User: The target is the bacterial microcompartment shell protein EutL from Clostridium perfringens (BMC circularly permuted domain).

Target sequence: MKNDLIRPNVLSVKIISNVSPEMAKKLELEPHHKSLGLITADCDDVTYTALDEATKAAEVDVVYARSMYAGAGNASTKLAGEVIGILAGPSPAEVRSGLNATLDFIDSGV

Starting antibody Fv, each chain numbered sequentially: VH: QVQLVQSGAEVKKPGASVKVSCKASGYTSINDFIHWVRQAPGQGLEWMGYINILYGNTKYNEKFKGKATMTSDTSASTAYMELSSLRSDDTAVYYCARRSLENRTAFDYWGQGTTVTVSS VL: DIVMTQSPSTLSASVGDRVTITCKASQSVSDYLAWYQQKPGKAPKLLISDATSLQSGVPSRFSGSGSGTEFTLTISSLQPDDFATYFCQQYYSGPATFGQGTKLEIK

Predicted starting complex, target first:
């Protein structure tokens, strides 16, 4: 194990370059939240911390963060929670900077 | 209202370093990011990077990694940019800037600029 | 990096004229495009963000249009205060990049 700890896996990363008015309303976005960065990873503790670190490293806000768990079908293999996090920012460039900061934090094992 | 005030002009010899300051005052948001932009004589503008004054986090344009070092003093609301190993092509006006607090898309607030001249 | 190319490099015009400045991006920047005005010895001043949105306090004779790779700044009736250099800037992809500028001179 790297750094003597289990590292979370990043499952997906996506950028919405120009958020629709409908999505902005559903997420209760502020006027400056024009782009979104979506990340899914398989460890909620590290991922929540990584999202918080991203807000210090780029002009983004965390507008969604939820833990999701798989059904009971494979209890021993499905006990780890998945996290869906959404960063919002004023442009795709800033959202990408925030996502990269999130990924760098997760990759560092801290 | 937001105001950015920069340090005065500097004249340096090749190989020296220089540290430019940018003091922010007025209304600030939770995101206290200061951007640095340079303009060589008669040329366009180049984005150099930014710093979060509150936390010290930085992002650099790859072109300026190793040339520029950005730091901050949170208690003084001041950002700094140090340019090392100065060359004559580092002669430029260096601006600090920040995004509008409302739309945060483009640079609405600019310092007055600091002229750095590097000459033999 | 995304290259921003402005045209013309210099434009001569008279008070009252309508002028148009063009900015072309080397790849799509959607509508993440700003326009700035800069006078000698002064910092740039934001005129337009998001390709078309007029900044508060900027006269309505300024307008922006375009999306993707081609953008225009229009001044509908030049005033003496408008003689300056104009820059476009994309903020779609890092690093942010600027056009080389268009100098608007009095004829």
């Amino acid at each position: 194990m790297k750094n003597d700890l289990i590292r979370p896996n990043v499952l997906s990363v996506k950028i919405i370059s120009n958020v629709s008015p409908e999505m902005a309303k559903k997420l209760e976005l502020e006027p400056h939240h024009k782009s979104l960065g979506l990340i899914t990873a398989d460890c909620d503790d590290v991922t929540y911390t990584a999202l918080d670190e991203a807000t210090k490293a780029a002009e983004v806000d965390v507008v969604y963060a939820r833990s999701m768990y798989a059904g009971a079908g494979n209890a021993s293999t499905k006990l780890a929670g998945e996290v869906i996090g959404i960063l919002a920012g004023p442009s795709p460039a800033e959202v990408r900077s925030g996502l990269n900061a999130t990924l760098d934090f997760i990759d560092s094992g801290v | 209202q937001v105001q950015l005030v920069q340090s005065g002009a500097e004249v340096k010899k090749p190989g020296a370093s220089v540290k430019v300051s940018c003091k922010a005052s007025g209304y600030t948001s939770i995101n206290d990011f200061i951007h640095w932009v340079r303009q060589a004589p008669g040329q366009g503008l180049e984005w150099m990077g930014y710093i979060n004054i509150l936390y010290g986090n930085t992002k650099y344009n790859e072109k300026f990694k190793g040339k520029a070092t950005m730091t901050s003093d949170t208690s003084a609301s001041t950002a700094y940019m140090e340019l090392s190993s100065l060359r004559s092509d580092d002669t430029a006006v260096y601006y600090c800037a920040r995004r509008s607090l409302e739309n945060r898309t483009a640079f609405d607030y600019w310092g007055q600029g600091t002229t750095v001249t590097v000459s033999s | 990096d995304i290259v921003m190319t402005q045209s013309p490099s210099t434009l001569s015009a008279s008070v009252g004229d309508r002028v148009t400045i063009t900015c072309k991006a080397s790849q799509s920047v959607s509508d993440y495009l700003a326009w700035y005005q800069q006078k000698p010895g002064k910092a740039p001043k934001l005129l337009i963000s998001d390709a078309t949105s007029l900044q508060s306090g900027v006269p309505s004779r300024f307008s922006g249009s375009g999306s993707g790779t081609e953008f225009t700044l229009t001044i509908s009736s030049l005033q003496p205060d408008d003689f300056a250099t104009y820059f476009c800037q994309q903020y779609y992809s890092g690093p942010a990049t600027f056009g080389q500028g268009t100098k608007l001179e009095i004829k």

Advisor: All structures and binding effects discussed here are computed predictions, not laboratory measurements.

User: Light-chain Y91 hydrogen-bonds through its backbone to target S91. Would Y91L tighten or loosen the grip?

Advisor: Neither, the model suggests, so the starting design remains the baseline. Leucine keeps the bond, which needs no particular side chain, and that probably explains the tolerance.

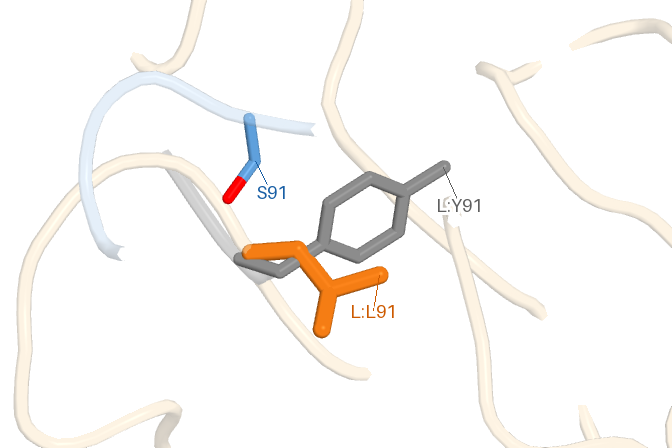
Light-chain Y91L beside target S91, with the old side chain gray, the new one orange and the target blue. Here and below, any dashes link polar atoms that lie close in one sampled model; the text counts only contacts that most of the models share.

User: Heavy-chain Y55 rests against target K56. What happens to affinity with Y55F?

Advisor: Predicted affinity falls sharply. The antibody can no longer be placed reliably. Only a hydroxyl is removed, and it has no evident hydrogen bond to the target, so the contacts leave this unexplained.

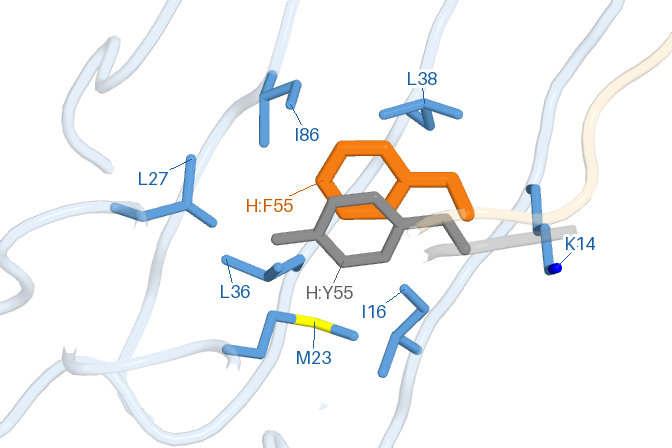
Heavy-chain Y55F, with the old binder overlaid on the new pose, near target residues including K14, I16 and L36.

User: Light-chain Y92 lies against target P92 and shares a backbone hydrogen bond with target A93. Explain what Y92D does.

Advisor: It impairs predicted binding. The backbone bond survives, but the P92 packing goes, as do heavy-chain contacts with target P90 and S97. A short, charged aspartate is probably a poor cover for proline's nonpolar ring.

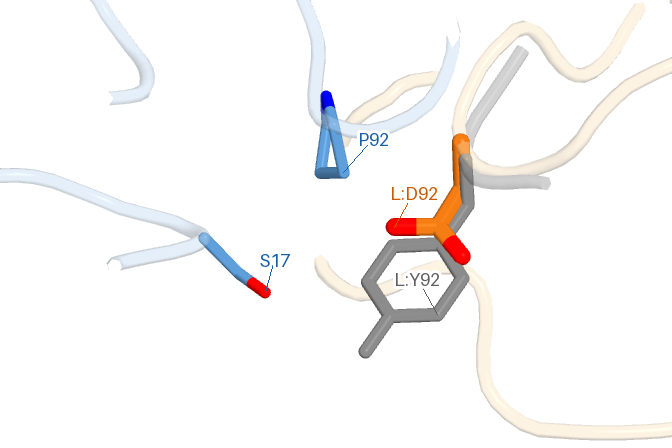
Light-chain Y92D with target S17 and P92.

User: Heavy-chain N103, in CDR-H3, grazes target H32, K34 and P90. Does N103Y sacrifice binding strength?

Advisor: No, computed strength is preserved, and the baseline stays. Tyrosine finds no lasting contact, so its ring seems to add little at this edge of the interface.

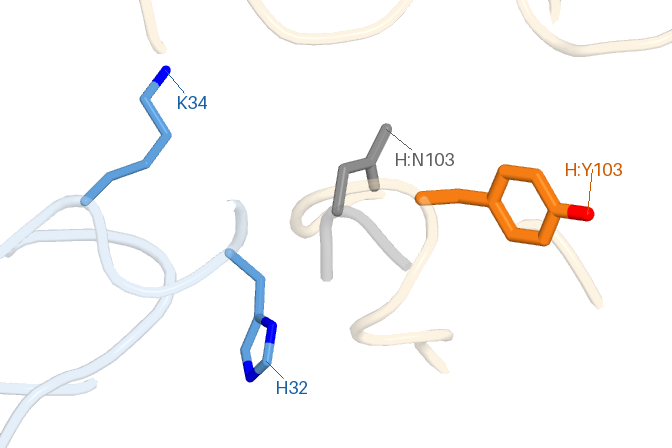
Heavy-chain N103Y with target H32 and K34.

User: Heavy-chain H35 hydrogen-bonds to target E59. True or false: H35N would cost some binding.

Advisor: True, and the predicted loss is large. No dependable pose emerges. Asparagine can also donate a hydrogen bond, but may be too short to reach the glutamate.

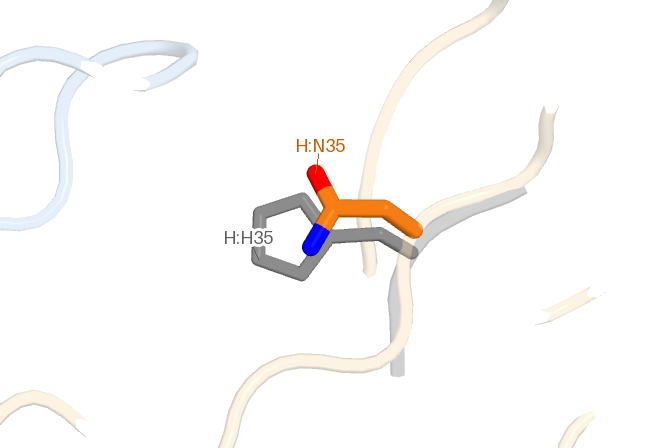
Heavy-chain H35N, with the old binder overlaid on the new pose.

User: Light-chain S30, in CDR-L1, has no stable target contact. Would S30D tighten or loosen the grip?

Advisor: Tighten it, by prediction, and this variant becomes the baseline. The aspartate only brushes target S17, but light-chain Y91 now nestles against target S91, and heavy-chain R99 against target E94. The benefit may be indirect, through how the antibody sits.

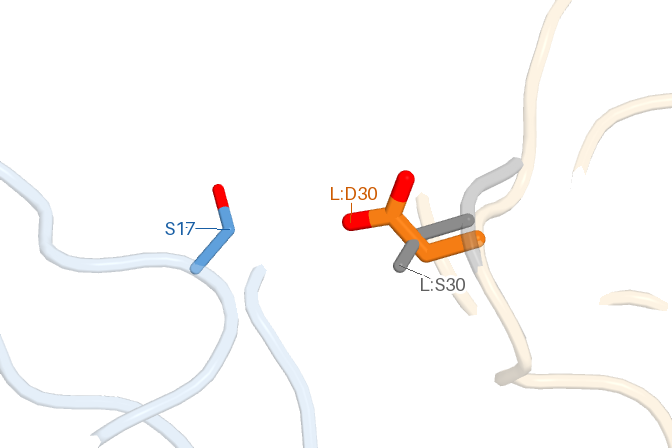
Light-chain S30D with target S17.

User: Heavy-chain N103 now skims target H32 and P90. What happens to affinity with N103E?

Advisor: Modelled affinity drops steeply. Glutamate just reaches target P31. Despite some new contacts elsewhere, heavy-chain F33 loses its packing with target K56 and A57, and heavy-chain Y50 with A57. A shift away from that helix may be the cost.

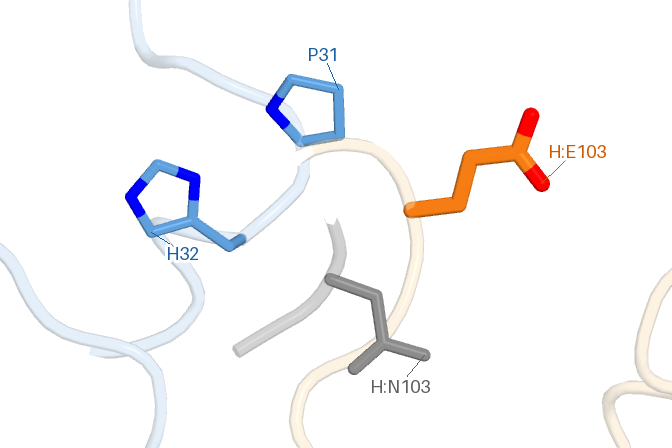
Heavy-chain N103E with target P31 and H32.

User: Explain what heavy-chain N103D does at that same lightly touching position.

Advisor: It leaves expected binding about unchanged and is not kept. Aspartate grazes target H32, and heavy-chain R104 gains a salt bridge to target E59. Negative charge alone therefore seems not to explain the glutamate result.

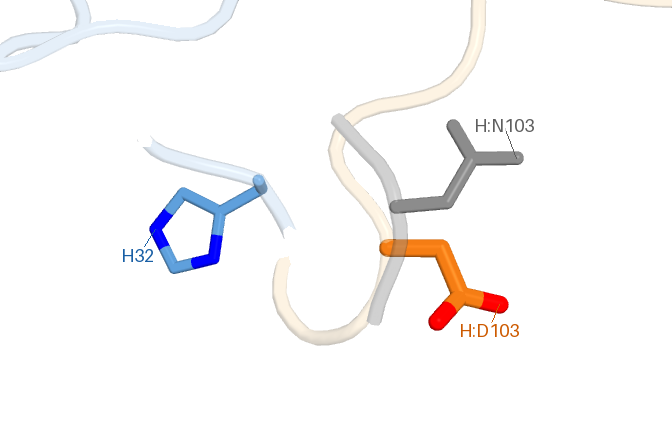
Heavy-chain N103D with target H32.

User: Does light-chain Y92L, replacing the tyrosine that meets target P92 and A93, sacrifice strength?

Advisor: Yes, a great deal of predicted strength. Leucine keeps both contacts, so they do not explain it. Its branched shape may disturb the wider fit: among other shifts, light-chain Y32 loses its packing with target K34, and heavy-chain Y50 with target A57.

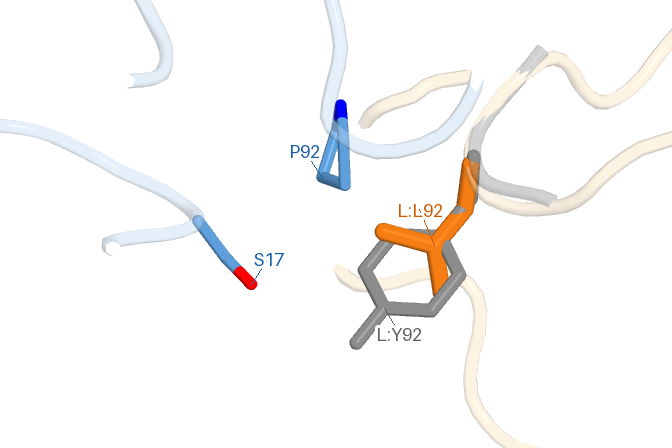
Light-chain Y92L with target S17 and P92.

User: Heavy-chain R99, in CDR-H3, forms salt bridges with target E59 and E94. True or false: R99T would cost some binding.

Advisor: True, much of the computed binding is lost. The model settles on no convincing complex, probably because a short, neutral threonine can neither span the two glutamates nor offset their charge.

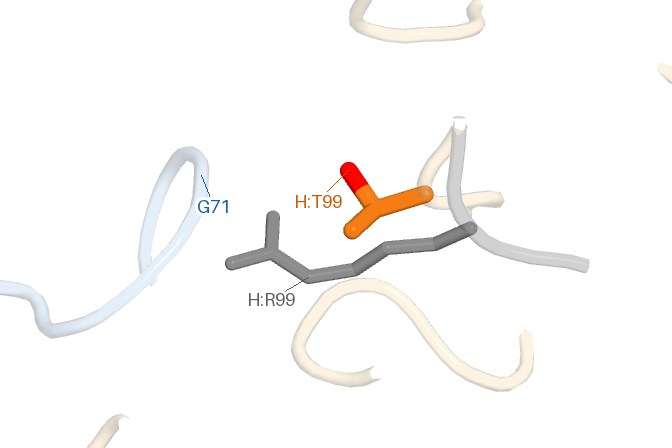
Heavy-chain R99T near target G71, with the old binder overlaid on the new pose.

User: Heavy-chain F33 covers target K56 through E59, heavy-chain R99 bridges those glutamates, and light-chain D30 brushes target S17. Would F33W, R99H and D30T together tighten or loosen the grip?

Advisor: Loosen it greatly, the model predicts. The pose becomes uncertain. Losing the arginine is a plausible cause, but this variant cannot separate the three mutations.

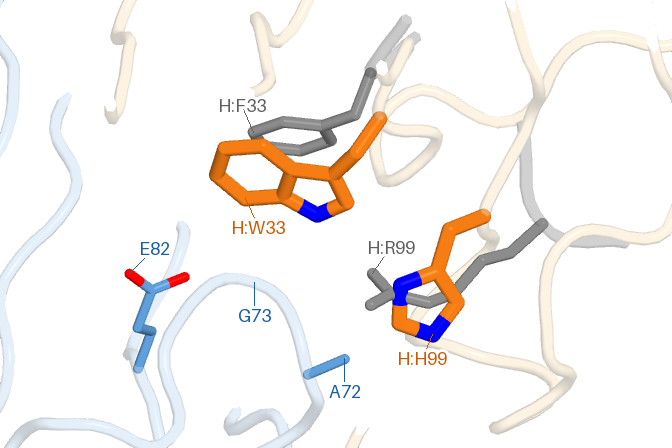
Heavy-chain F33W and R99H near target A72, G73 and E82, with the old binder overlaid on the new pose.

User: In the heavy chain, L101 has no lasting contact, N103 skims target H32 and P90, and T105 leans on that P90. What happens to affinity with L101P, N103E and T105S together?

Advisor: Predicted affinity rises slightly, and all three join the baseline. Proline makes no steady contact, glutamate grazes target H32, and serine only brushes P90. Proline might stiffen the loop, but no mutation can be credited individually. N103E is strongly unfavorable alone, so its effect appears to depend on its neighbors.

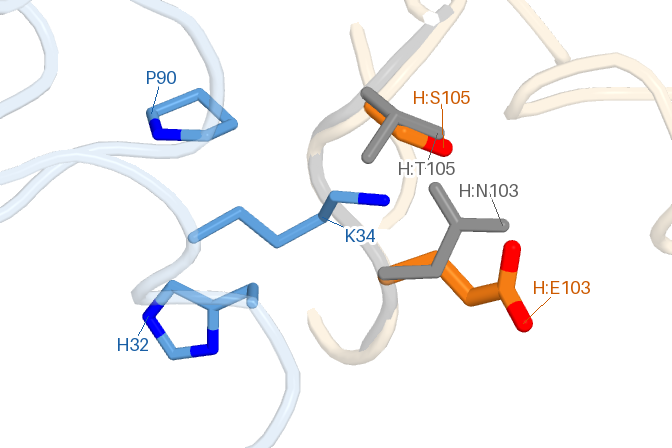
Heavy-chain T105S and N103E with target H32, K34 and P90.

User: Light-chain Y92 still meets target P92 and A93. Explain what Y92M does.

Advisor: It leaves modelled binding about the same, so tyrosine stays. Methionine keeps both the packing and the backbone bond. Its flexible, unbranched chain may fit where aspartate and leucine struggle, though the baseline has also changed since those variants.

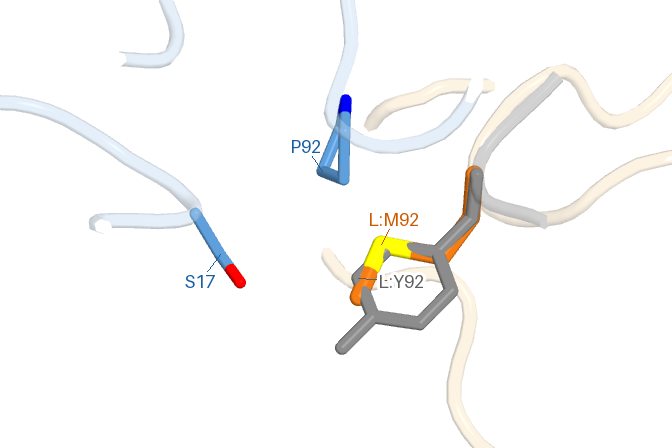
Light-chain Y92M with target S17 and P92.

User: Heavy-chain E102 lightly touches target H32. Does E102D sacrifice strength?

Advisor: No, predicted strength holds, and the baseline is unchanged. The shorter acid keeps the charge and the glancing contact, suggesting that length matters little here.

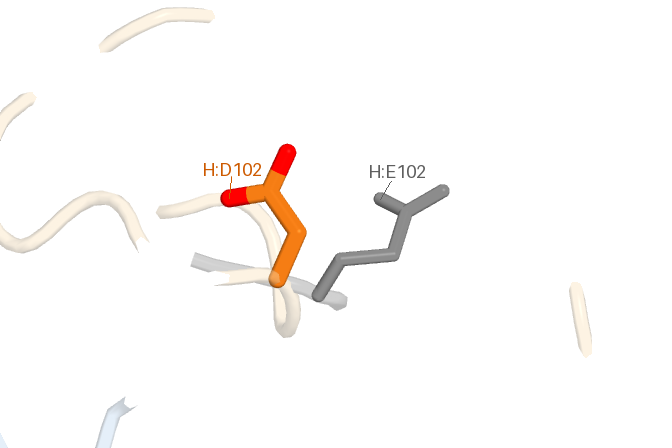
Close-up of heavy-chain E102D.

User: Heavy-chain F33, in CDR-H1, lies across target K56, A57, A58 and E59. True or false: F33D would cost some binding.

Advisor: True, the expected loss is severe. No reliable arrangement is found. Aspartate probably fails to cover the alanines as a ring does, and may repel target E59.

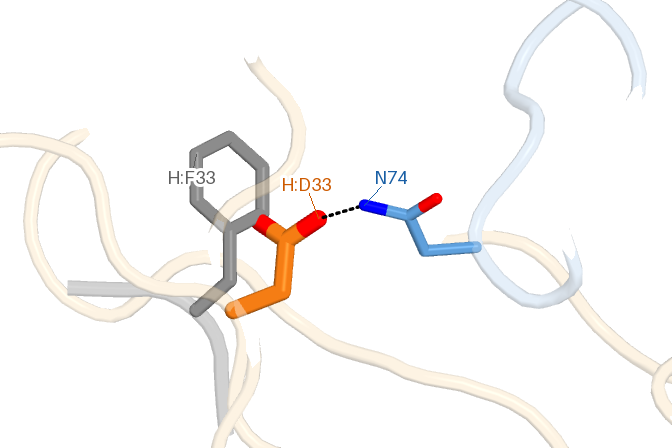
Heavy-chain F33D near target N74, with the old binder overlaid on the new pose.

User: Heavy-chain N52 hydrogen-bonds to the backbone of target K56, heavy-chain R99 pairs with target E59 and E94, and heavy-chain E103 grazes target H32. Would N52Y, R99Y and E103L together tighten or loosen the grip?

Advisor: Loosen it substantially, by prediction. The antibody has no well-defined placement. Bulky tyrosines may disrupt both the hydrogen bond and the salt bridges, though each mutation's share is unknown.

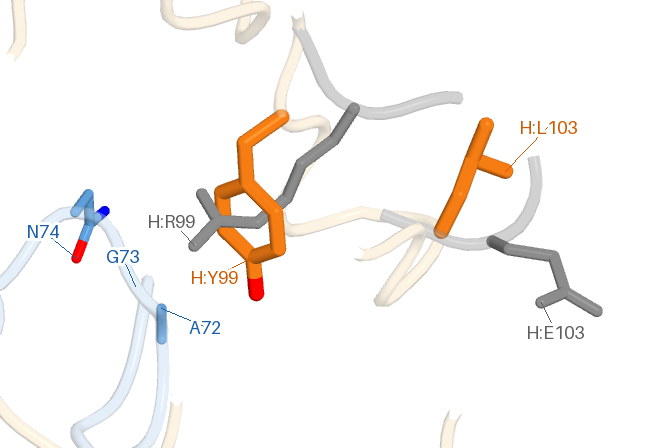
Heavy-chain R99Y and E103L near target A72, G73 and N74, with the old binder overlaid on the new pose.

User: What happens to affinity when heavy-chain R99G alone replaces the arginine between target E59 and E94?

Advisor: Computed affinity falls a long way, again without a trustworthy pose. Glycine leaves no side chain for the glutamates and may make the loop floppier. Together with R99T, this points to the arginine as an anchor.

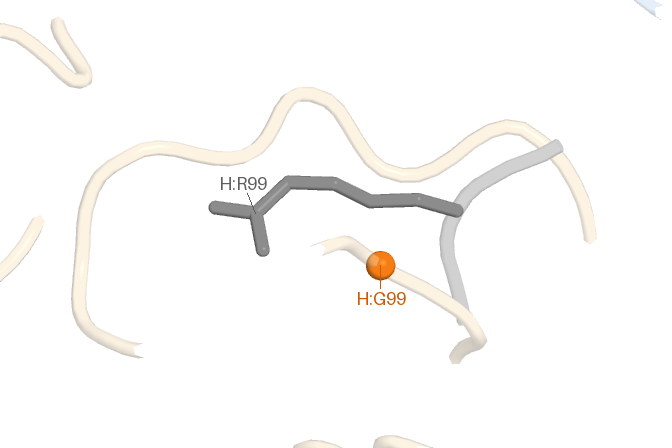
Heavy-chain R99G, with the old binder overlaid on the new pose.

User: Light-chain Y32 sits against target S17, K34, S91 and P92, and hydrogen-bonds to target S35 and the S17 backbone. Explain what Y32F does.

Advisor: It slightly enhances predicted binding and enters the baseline. Both hydrogen bonds go, but the ring keeps its packing and adds target N18. Light-chain D30 and D31 now hydrogen-bond to that N18, and the heavy-chain E102 backbone to target H32. These gains may outweigh the lost hydroxyl.

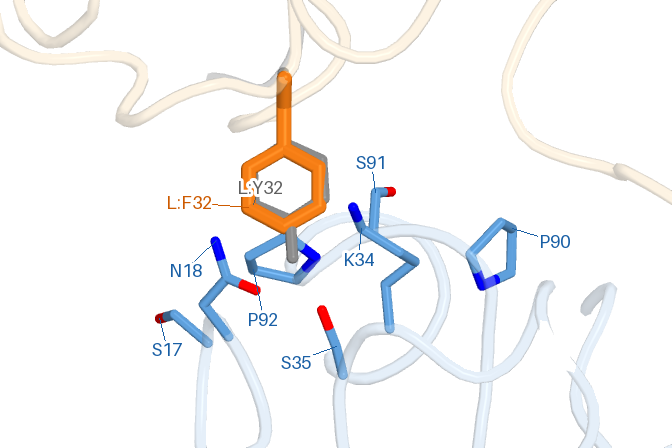
Light-chain Y32F with target residues including S17, N18, K34, S35 and P92.

User: Which design comes out best, and what does this target want from a binder?

Advisor: The best carries light-chain S30D and Y32F with heavy-chain L101P, N103E and T105S, and is predicted to bind far better than the start.

Its sequence: VH: QVQLVQSGAEVKKPGASVKVSCKASGYTSINDFIHWVRQAPGQGLEWMGYINILYGNTKYNEKFKGKATMTSDTSASTAYMELSSLRSDDTAVYYCARRSPEERSAFDYWGQGTTVTVSS VL: DIVMTQSPSTLSASVGDRVTITCKASQSVDDFLAWYQQKPGKAPKLLISDATSLQSGVPSRFSGSGSGTEFTLTISSLQPDDFATYFCQQYYSGPATFGQGTKLEIK

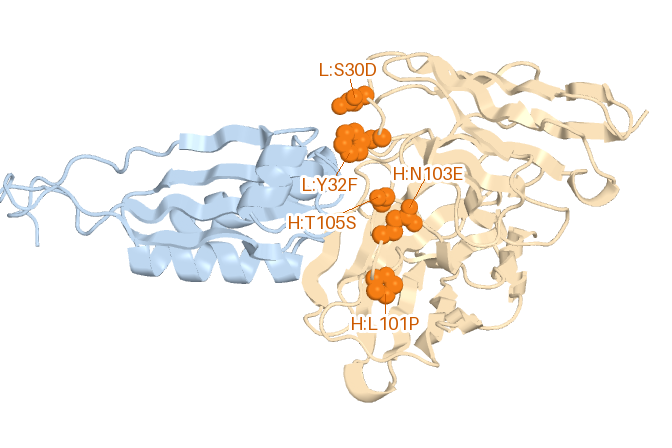
The final complex, with the target pale blue, the binder pale orange and the mutated side chains as orange spheres.

The predictions favor a heavy chain with arginine at 99 to pair with target E59 and E94, histidine at 35 to hydrogen-bond to E59, and phenylalanine at 33 to cover target K56 through E59. Heavy-chain Y55 is best left with its hydroxyl. Heavy-chain Y50 and N52 bond to the target backbone nearby, though neither is mutated alone.

In the light chain, they favor aspartate at 30 near target N18, phenylalanine at 32 among target S17, K34 and P92, and tyrosine or methionine at 92 over that proline. Light-chain D50 retains its salt bridge to target K34, while light-chain position 91 bonds through its backbone and accepts leucine.

The predictions argue against replacing heavy-chain R99, shortening heavy-chain H35, putting aspartate at heavy-chain 33, or putting aspartate or leucine at light-chain 92. Heavy-chain positions 101 to 103 and 105 allow more variation, but glutamate at 103 is favored only in the company of L101P and T105S.